The target is an N-acetyltransferase from Kribbella.

Target sequence: MRLATLDDAAALADAYTRSWDHLQRWEPARPSNWFTAEGQRSRLAAALEGLASGRSVPWLLASGDRIVGAVTLSDIVPGPFRNAHLGYWLAADAVGRGLMTMAVEAAAEIADTELKLHRLQASVFVHNAASHAVLERTGFTQIGFAPNYLYIGGRWQDSNLFQRILNDRAPGT

Starting nanobody, numbered sequentially along the chain: DVQLQASGGGSVQAGGSLRLSCVASQNISDIYFMGWYRQVPGSQRERVALIAGDVTLLAGSVEGRFTISRDNAKNSIYLQMNNLKPEDSAVYYCRAMSRRNYWGQGTQVTVSS

Structure prediction before any mutation:
Amino acid sequence: MRLATLDDAAALADAYTRSWDHLQRWEPARPSNWFTAEGQRSRLAAALEGLASGRSVPWLLASGDRIVGAVTLSDIVPGPFRNAHLGYWLAADAVGRGLMTMAVEAAAEIADTELKLHRLQASVFVHNAASHAVLERTGFTQIGFAPNYLYIGGRWQDSNLFQRILNDRAPGT
Amino acid sequence: DVQLQASGGGSVQAGGSLRLSCVASQNISDIYFMGWYRQVPGSQRERVALIAGDVTLLAGSVEGRFTISRDNAKNSIYLQMNNLKPEDSAVYYCRAMSRRNYWGQGTQVTVSS
């Protein structure tokens, strides 16, 4: 797991192209340039601006030259909230059920010890059992249900809401 | 239950190498991931390297110097530590994550300048 760079655009477009039949059930509709190197370069440029401003962290999972998944912290809020949203996906050809569990645990440890965050939150489409399992294995607790949360597969889909409390430190420690 | 036995620590001069080994008591196919953490007294354990299948994650401070590997036949993971620096001195702990977190007893690594 490493930070994304602009040089990852072609490999990321390829990973989405190889994985879209698997991912489209769980993800919002994407513009056609999502599957091109040029489109991914533009998206990566925006993500790297978020990294520079401390509002997001875009990690990639790589096996050799291939991108096999991603983990993202977004909407990072400092102060008394010290929270981030967690999102992730895994390519269809990735091996081992432990890969995303490992990546999410590493992201949570970085959020806790390096970013000094207090809390992570995530939302999971109610029918995505694999994503639920990853969150449960990595110490997330369900805190609610959000009807009509995201537009996926031509309708507004229900999601379960999760959080993980990373520490009990006072802000600024 | 998974039991972990870590070994291979010791003292070495800066620039030297060590290889840590961790043996799991059961087939590592039931384990989500394994890895190495280190701890200096008075600090939290920090992640050094993780492995799941053929995918590895290395902390930035050790990237290019350390390599994590596995041998499923021996239920083992290894940490090859090259170009060691005094700041690498710590107790190194093996971890296995399955339904629970399992930790080894630790092995001391000491790097003198």
């Amino acid at each position: 797991m490493r930070l994304a760079t602009l040089d990852d655009a072609a490999a990321l477009a390829d990973a989405y192209t190889r994985s879209w039949d698997h991912l489209q059930r769980w993800e919002p509709a994407r513009p056609s340039n999502w599957f091109t190197a040029e489109g991914q370069r533009s998206r990566l440029a925006a993500a790297l601006e978020g990294l520079a401003s401390g509002r997001s962290v875009p990690w990639l999972l790589a096996s050799g030259d291939r991108i096999v998944g991603a983990v993202t912290l977004s909407d990072i809020v400092p102060g008394p909230f010290r929270n981030a949203h967690l999102g992730y996906w895994l390519a269809a050809d990735a091996v081992g059920r432990g890969l995303m569990t490992m990546a999410v645990e590493a992201a949570a440890e970085i959020a806790d010890t390096e970013l000094k965050l207090h809390r992570l939150q995530a939302s999971v489409f109610v029918h995505n059992a694999a994503s639920h399992a990853v969150l449960e294995r990595t110490g997330f607790t369900q805190i609610g249900f959000a009807p009509n949360y995201l537009y996926i597969g031509g309708r507004w889909q229900d999601s379960n809401l999760f959080q993980r409390i990373l520490n009990d430190r006072a802000p600024g420690t | 239950d998974v039991q972990l036995q870590a070994s291979g620590g010791g003292s070495v001069q800066a620039g030297g190498s060590l290889r840590l080994s961790c043996v799991a008591s059961q087939n590592i196919s039931d384990i989500y991931f394994m890895g190495w953490y280190r701890q200096v007294p008075g600090s939290q354990r920090e992640r050094v390297a993780l492995i799941a299948g053929d995918v590895t994650l290395l902390a930035g401070s050790v990237e290019g110097r350390f390599t994590i590997s596995r041998d499923n036949a021996k239920n083992s993971i290894y940490l090859q530590m090259n170009n060691l620096k005094p700041e690498d001195s710590a107790v190194y702990y093996c971890r296995a994550m399955s339904r629970r977190n399992y930790w080894g007893q630790g092995t001391q690594v000491t790097v003198s300048s």

None of these binders has been made or tested, and all structures and binding effects are computed predictions.

## Candidate 1: V55T + L57I

Both mutations lie in the binder's CDR2, where Val55 rests against target Leu99 and Leu57 against target Met1 and Met102. With V55T + L57I applied, predicted binding is greatly reduced relative to the starting design. No reliable binding pose emerges. Added polarity at 55 or altered branching at 57 may disturb this hydrophobic patch, but the effects cannot be separated.

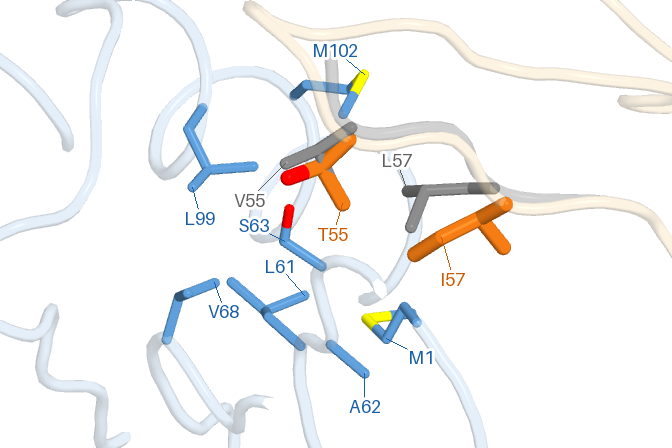
V55T + L57I overlaid on the earlier pose near target Met1, Leu99 and Met102, with old side chains gray, new ones orange and target residues blue. Here and below, any dashes link polar atoms that lie close in one sampled model; some don't hold up in repeat predictions, and the text doesn't count them.

## Candidate 2: V55D

Binder Val55, the partner of target Leu99, becomes aspartate. In the computational screen, V55D is predicted to weaken binding sharply. The binder cannot be placed with confidence, probably because a carboxylate pays heavily for losing water beside a leucine.

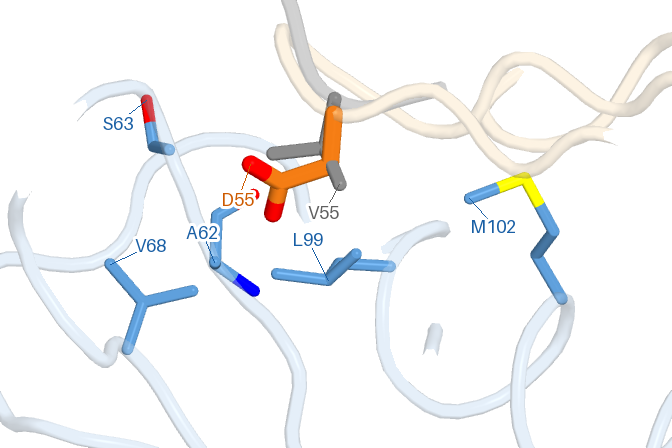
V55D overlaid on the earlier pose near target Leu99 and Met102.

## Candidate 3: Y32I + A52D

Binder Tyr32, in CDR1, contacts target Thr101 and Arg137 and hydrogen-bonds to the latter, while Ala52, in CDR2, sits against target Gly98 and Met102. Y32I + A52D makes predicted binding much weaker. The pose is uncertain. Aspartate may be too large and polar for the alanine's niche, though losing the tyrosine could also contribute.

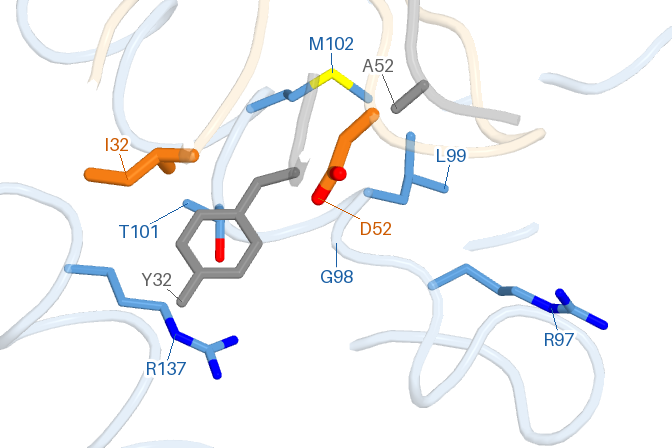
Y32I + A52D with target Gly98, Thr101, Met102 and Arg137.

## Candidate 4: I51S

Binder Ile51, in CDR2, only grazes target Met102. The I51S variant, modelled with the target, appears to be a far weaker binder. It has no dependable pose, which so slight a contact does not explain. The isoleucine may instead support the loop from within the nanobody.

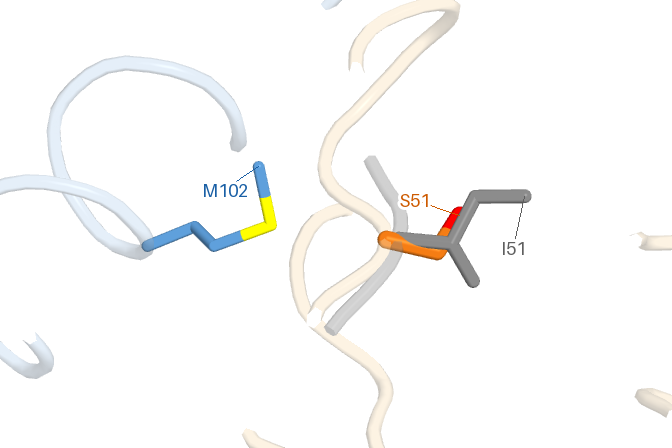
I51S overlaid on the earlier pose near target Met102.

## Candidate 5: T56S + R95L

Binder Thr56, in CDR2, makes no lasting target contact, whereas Arg95, in CDR3, forms salt bridges with target Glu105 and Glu109. With T56S + R95L applied, binding is expected to fall steeply. No convincing complex forms in the model. Leucine cannot pair with the glutamates, making R95L the likelier cause, although it is not isolated here.

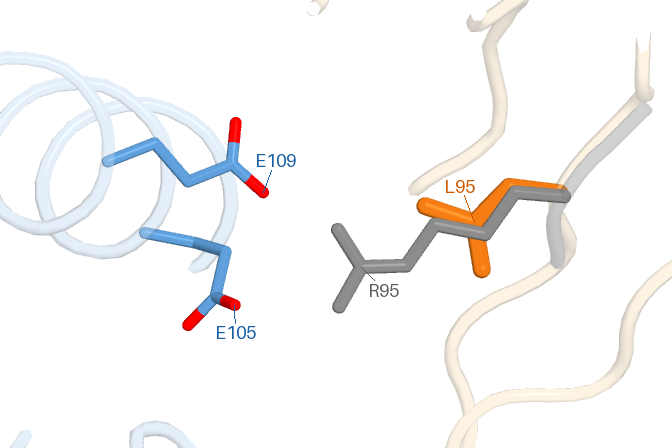
R95L overlaid on the earlier pose near target Glu105 and Glu109.

## Candidate 6: Y32L

Leucine replaces binder Tyr32, which touches target Thr101 and hydrogen-bonds to Arg137. The screen predicts that Y32L leaves binding about the same. Leu32 lies against target Gly98 and Arg137, suggesting that nonpolar bulk can serve without the hydrogen bond. The starting design remains the running best.

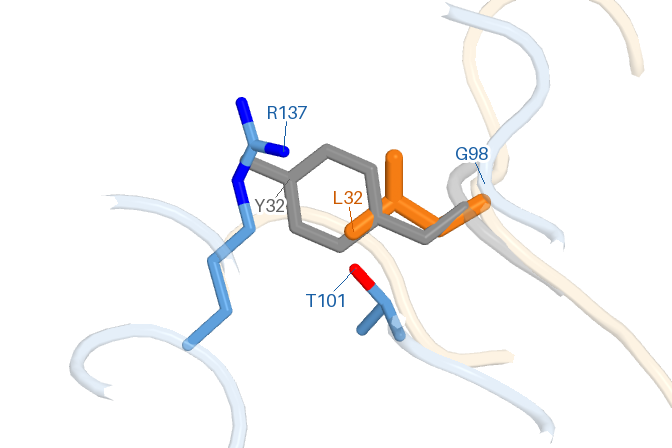
Y32L with target Gly98, Thr101 and Arg137.

## Candidate 7: Y32F + F33M

Binder Tyr32 loses the hydroxyl available to target Arg137, and its CDR1 neighbor Phe33, which covers target Thr101, Met102 and Glu105, becomes methionine. Y32F + F33M makes computed binding far weaker. No trustworthy pose is found. Since leucine is tolerated at 32, suspicion falls on losing the rigid ring at 33, though the pair cannot prove it.

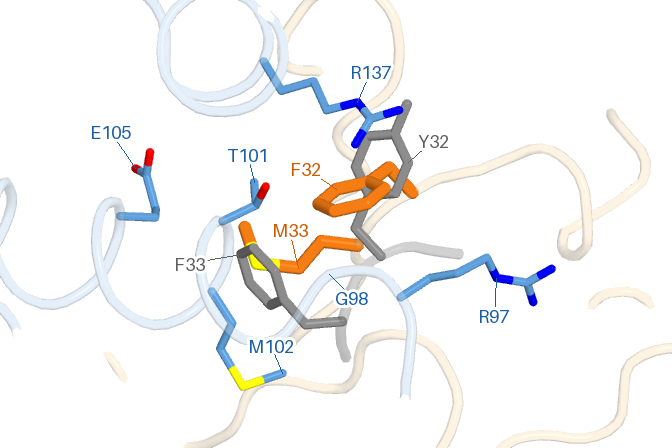
Y32F + F33M with target Thr101, Met102, Glu105 and Arg137.

## Candidate 8: I31F + V55S

Binder Ile31, in CDR1, has no persistent target contact, and Val55 leans on target Leu99. Modelled in complex, the I31F + V55S variant is seemingly a stronger binder, and it becomes the running best.

Phe31 also stays clear of the target, and Ser55 still meets Leu99. Elsewhere, binder Tyr32 loses contact with target Thr101, and binder Arg47 with target Ile110. These contacts do not explain the gain, and neither mutation can be credited alone. Position 55 evidently accepts a small, uncharged polar residue.

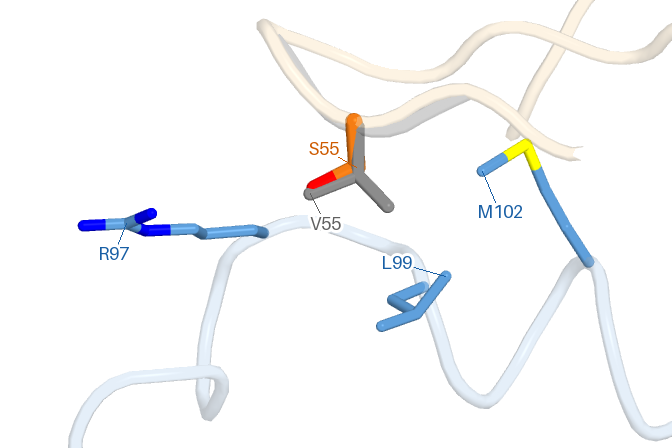
V55S near target Arg97, Leu99 and Met102, with the previous binder overlaid on the new pose.

## Candidate 9: F33Y

This mutation adds a hydroxyl to binder Phe33, the ring against target Thr101, Met102 and Glu105. With F33Y applied, predicted binding is reduced. Tyr33 touches the same residues, so no lost contact accounts for the decline. The hydroxyl may be crowded or lack a partner.

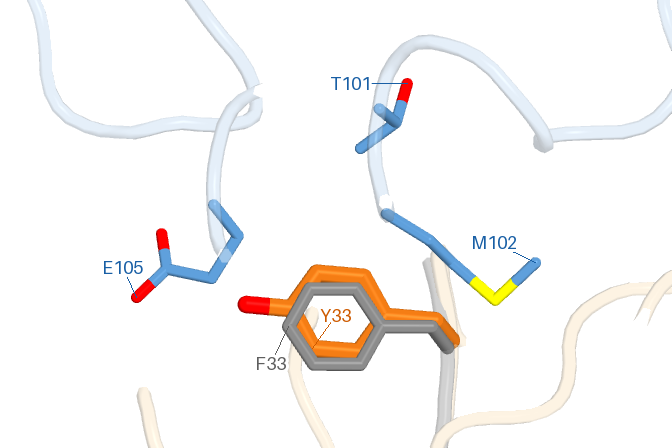
F33Y with target Thr101, Met102 and Glu105.

## Candidate 10: Y32S

Binder Tyr32, now resting on target Arg137 alone, shrinks to serine. In the screen, Y32S is predicted to weaken binding severely. The model settles on no clear pose. Unlike leucine, serine is probably too short to cover the arginine's side chain.

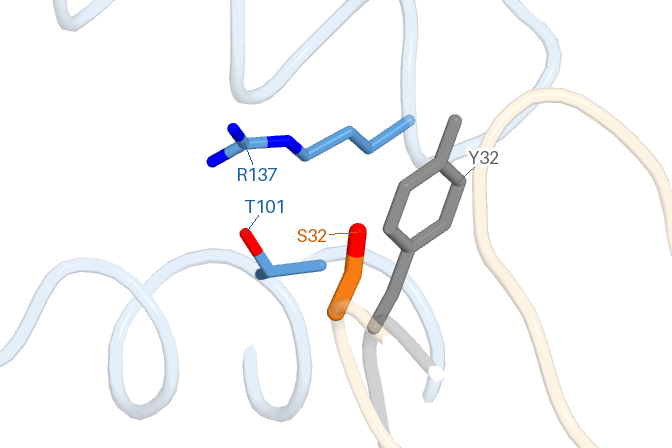
Y32S with target Thr101 and Arg137.

## Candidate 11: Y32D + R95K

Binder Tyr32, against target Arg137, becomes acidic, while Arg95, which bridges target Glu105 and Glu109, becomes lysine. Y32D + R95K makes predicted binding weaker.

Asp32 touches target Thr101 and forms a salt bridge with Arg137. Lys95 keeps both salt bridges but loses the packing against Glu105, which binder Met97 now contacts. The extra charge pair may not repay the lost bulk at either position.

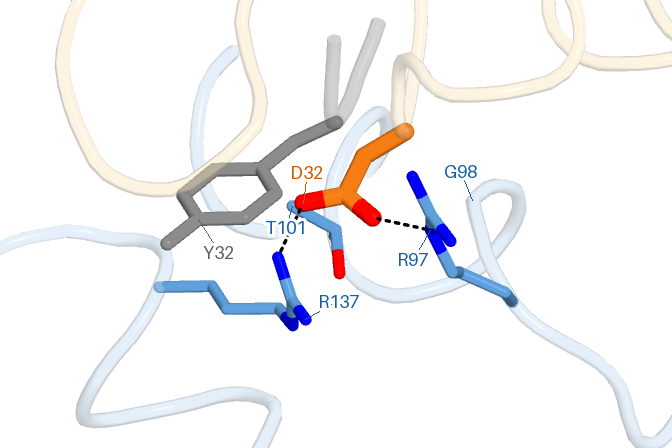
Y32D with target Thr101 and Arg137.

## Candidate 12: L57R

Binder Leu57 nestles against target Met1 and Met102. The modelled L57R variant appears to bind far more weakly. Its placement is unreliable, plausibly because a long, charged side chain suits the methionine surface poorly.

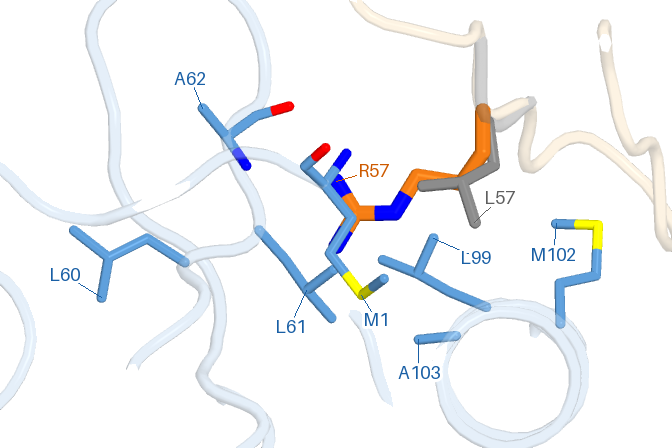
L57R overlaid on the earlier pose near target Met1 and Met102.

## Candidate 13: G53D

Binder Gly53, in CDR2, brushes Arg97 in a target loop. With G53D applied, predicted binding is enhanced, and the mutation joins the running best. Asp53 only lightly touches target Gly96 and Arg97 here, but its negative charge probably complements the arginine.

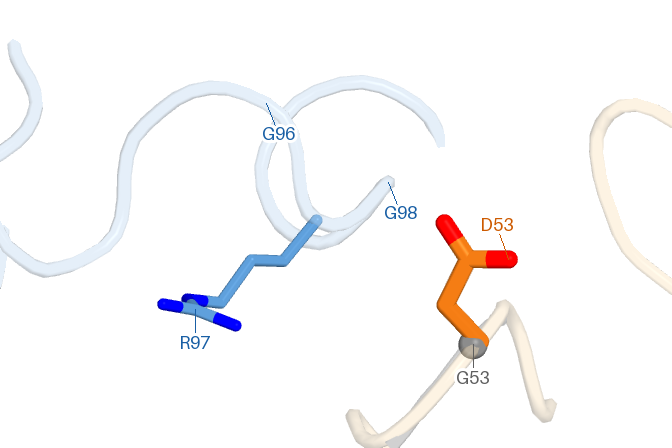
G53D with target Gly96, Arg97 and Gly98.

## Candidate 14: M97K

Binder Met97, in CDR3, makes marginal contact with target Arg137. The screen predicts that M97K strengthens binding, so it too is carried forward. Lys97 makes the same faint contact, which does not explain the gain. A longer-range attraction to target Glu105 is possible.

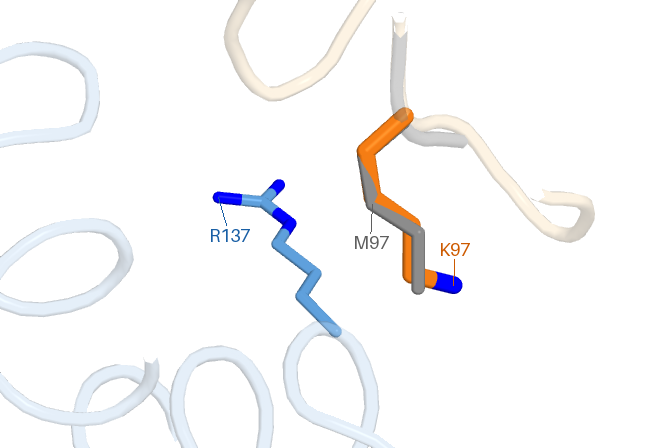
M97K with target Arg137.

## Candidate 15: F33T

Threonine replaces binder Phe33, which spans target Thr101, Met102 and Glu105. F33T makes computed binding much weaker. Thr33 reaches only Met102, and although binder Lys97 now lies against Glu105, that apparently cannot replace the ring's broad coverage.

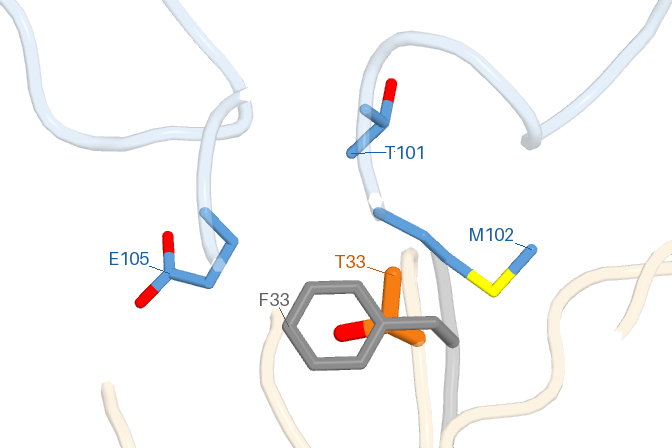
F33T with target Thr101, Met102 and Glu105.

## Candidate 16: D53N + R95Y

In the running best, binder Asp53 is now modelled in a salt bridge with target Arg97, and binder Arg95 bridges target Glu105 and Glu109. The D53N + R95Y variant is seemingly a weaker binder in the model. Asn53 hydrogen-bonds to the backbone of target Arg97, while Tyr95 has no stable contact. Lost charge pairing at either site could be responsible.

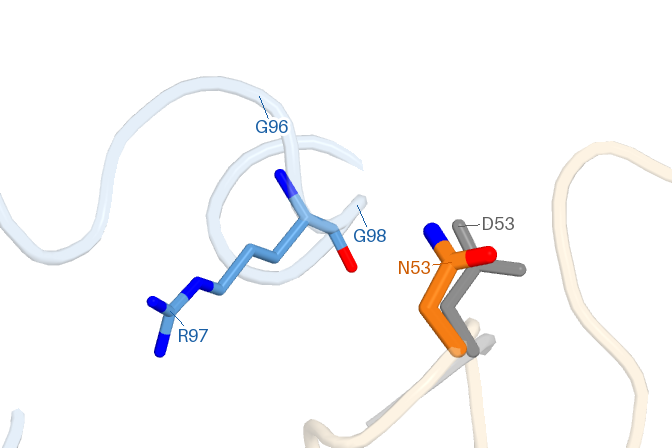
D53N with target Gly96, Arg97 and Gly98.

## Candidate 17: R95Y

Binder Arg95, paired with target Glu105 and Glu109, becomes tyrosine while Asp53 stays. With R95Y applied, predicted binding is reduced. Tyr95 merely skims Glu105, so the missing salt bridges are the likely cause. This mutation could account for the previous decline, leaving the effect of D53N uncertain.

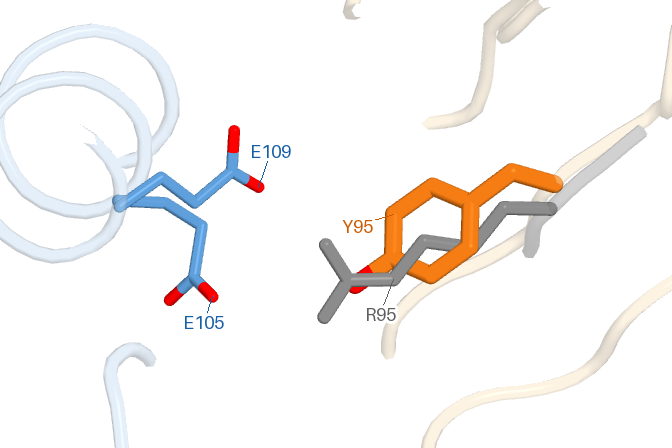
R95Y with target Glu105 and Glu109.

## Candidate 18: F33R

Arginine replaces binder Phe33 against target Thr101, Met102 and Glu105. In the screen, F33R is predicted to weaken binding drastically. No credible pose results. Despite the nearby glutamate, this site seems to need a flat, nonpolar ring.

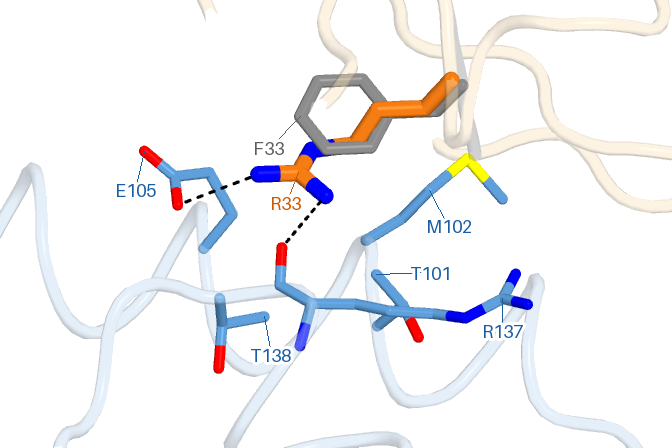
F33R with target Thr101, Met102, Glu105 and Arg137.

## What the predictions favor

The overall best carries I31F + G53D + V55S + M97K. It has a confidently modelled interface and is predicted to bind far better than the starting design.

Final sequence: DVQLQASGGGSVQAGGSLRLSCVASQNISDFYFMGWYRQVPGSQRERVALIADDSTLLAGSVEGRFTISRDNAKNSIYLQMNNLKPEDSAVYYCRAKSRRNYWGQGTQVTVSS

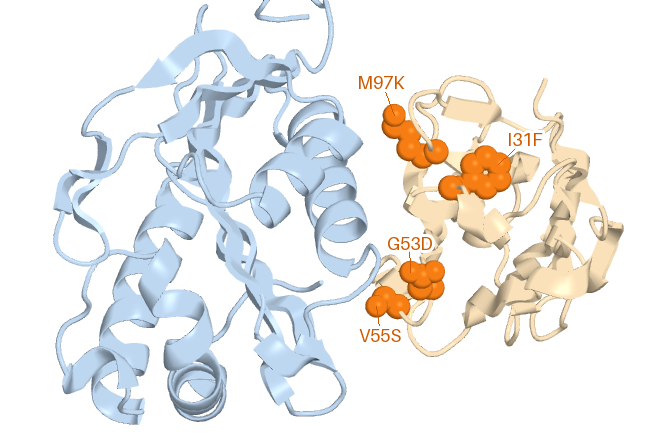
The final complex, with the target pale blue, the binder pale orange and the mutated side chains as orange spheres.

The predictions favor a nonpolar center around the target's helical Met102, covered by binder Phe33, Leu50, Ala52 and Leu57. Phenylalanine is preferred at 33, where even tyrosine falls short. Binder position 32 favors bulk against target Arg137, from tyrosine or leucine, and position 55 accepts valine or serine beside target Leu99.

Around this center, complementary charges are favored. Binder Asp53 pairs with target Arg97, and binder Arg95 with target Glu105 and Glu109. In the binder's framework, never mutated here, Tyr37 and Arg47 also engage Glu109, and Gln44 touches target Thr113. Lysine is favored over methionine at binder position 97 despite little contact.

The predictions argue against aspartate at binder position 55, arginine at 33 or 57, small polar residues at 32, 33 or 51, and losing the positive charge at 95.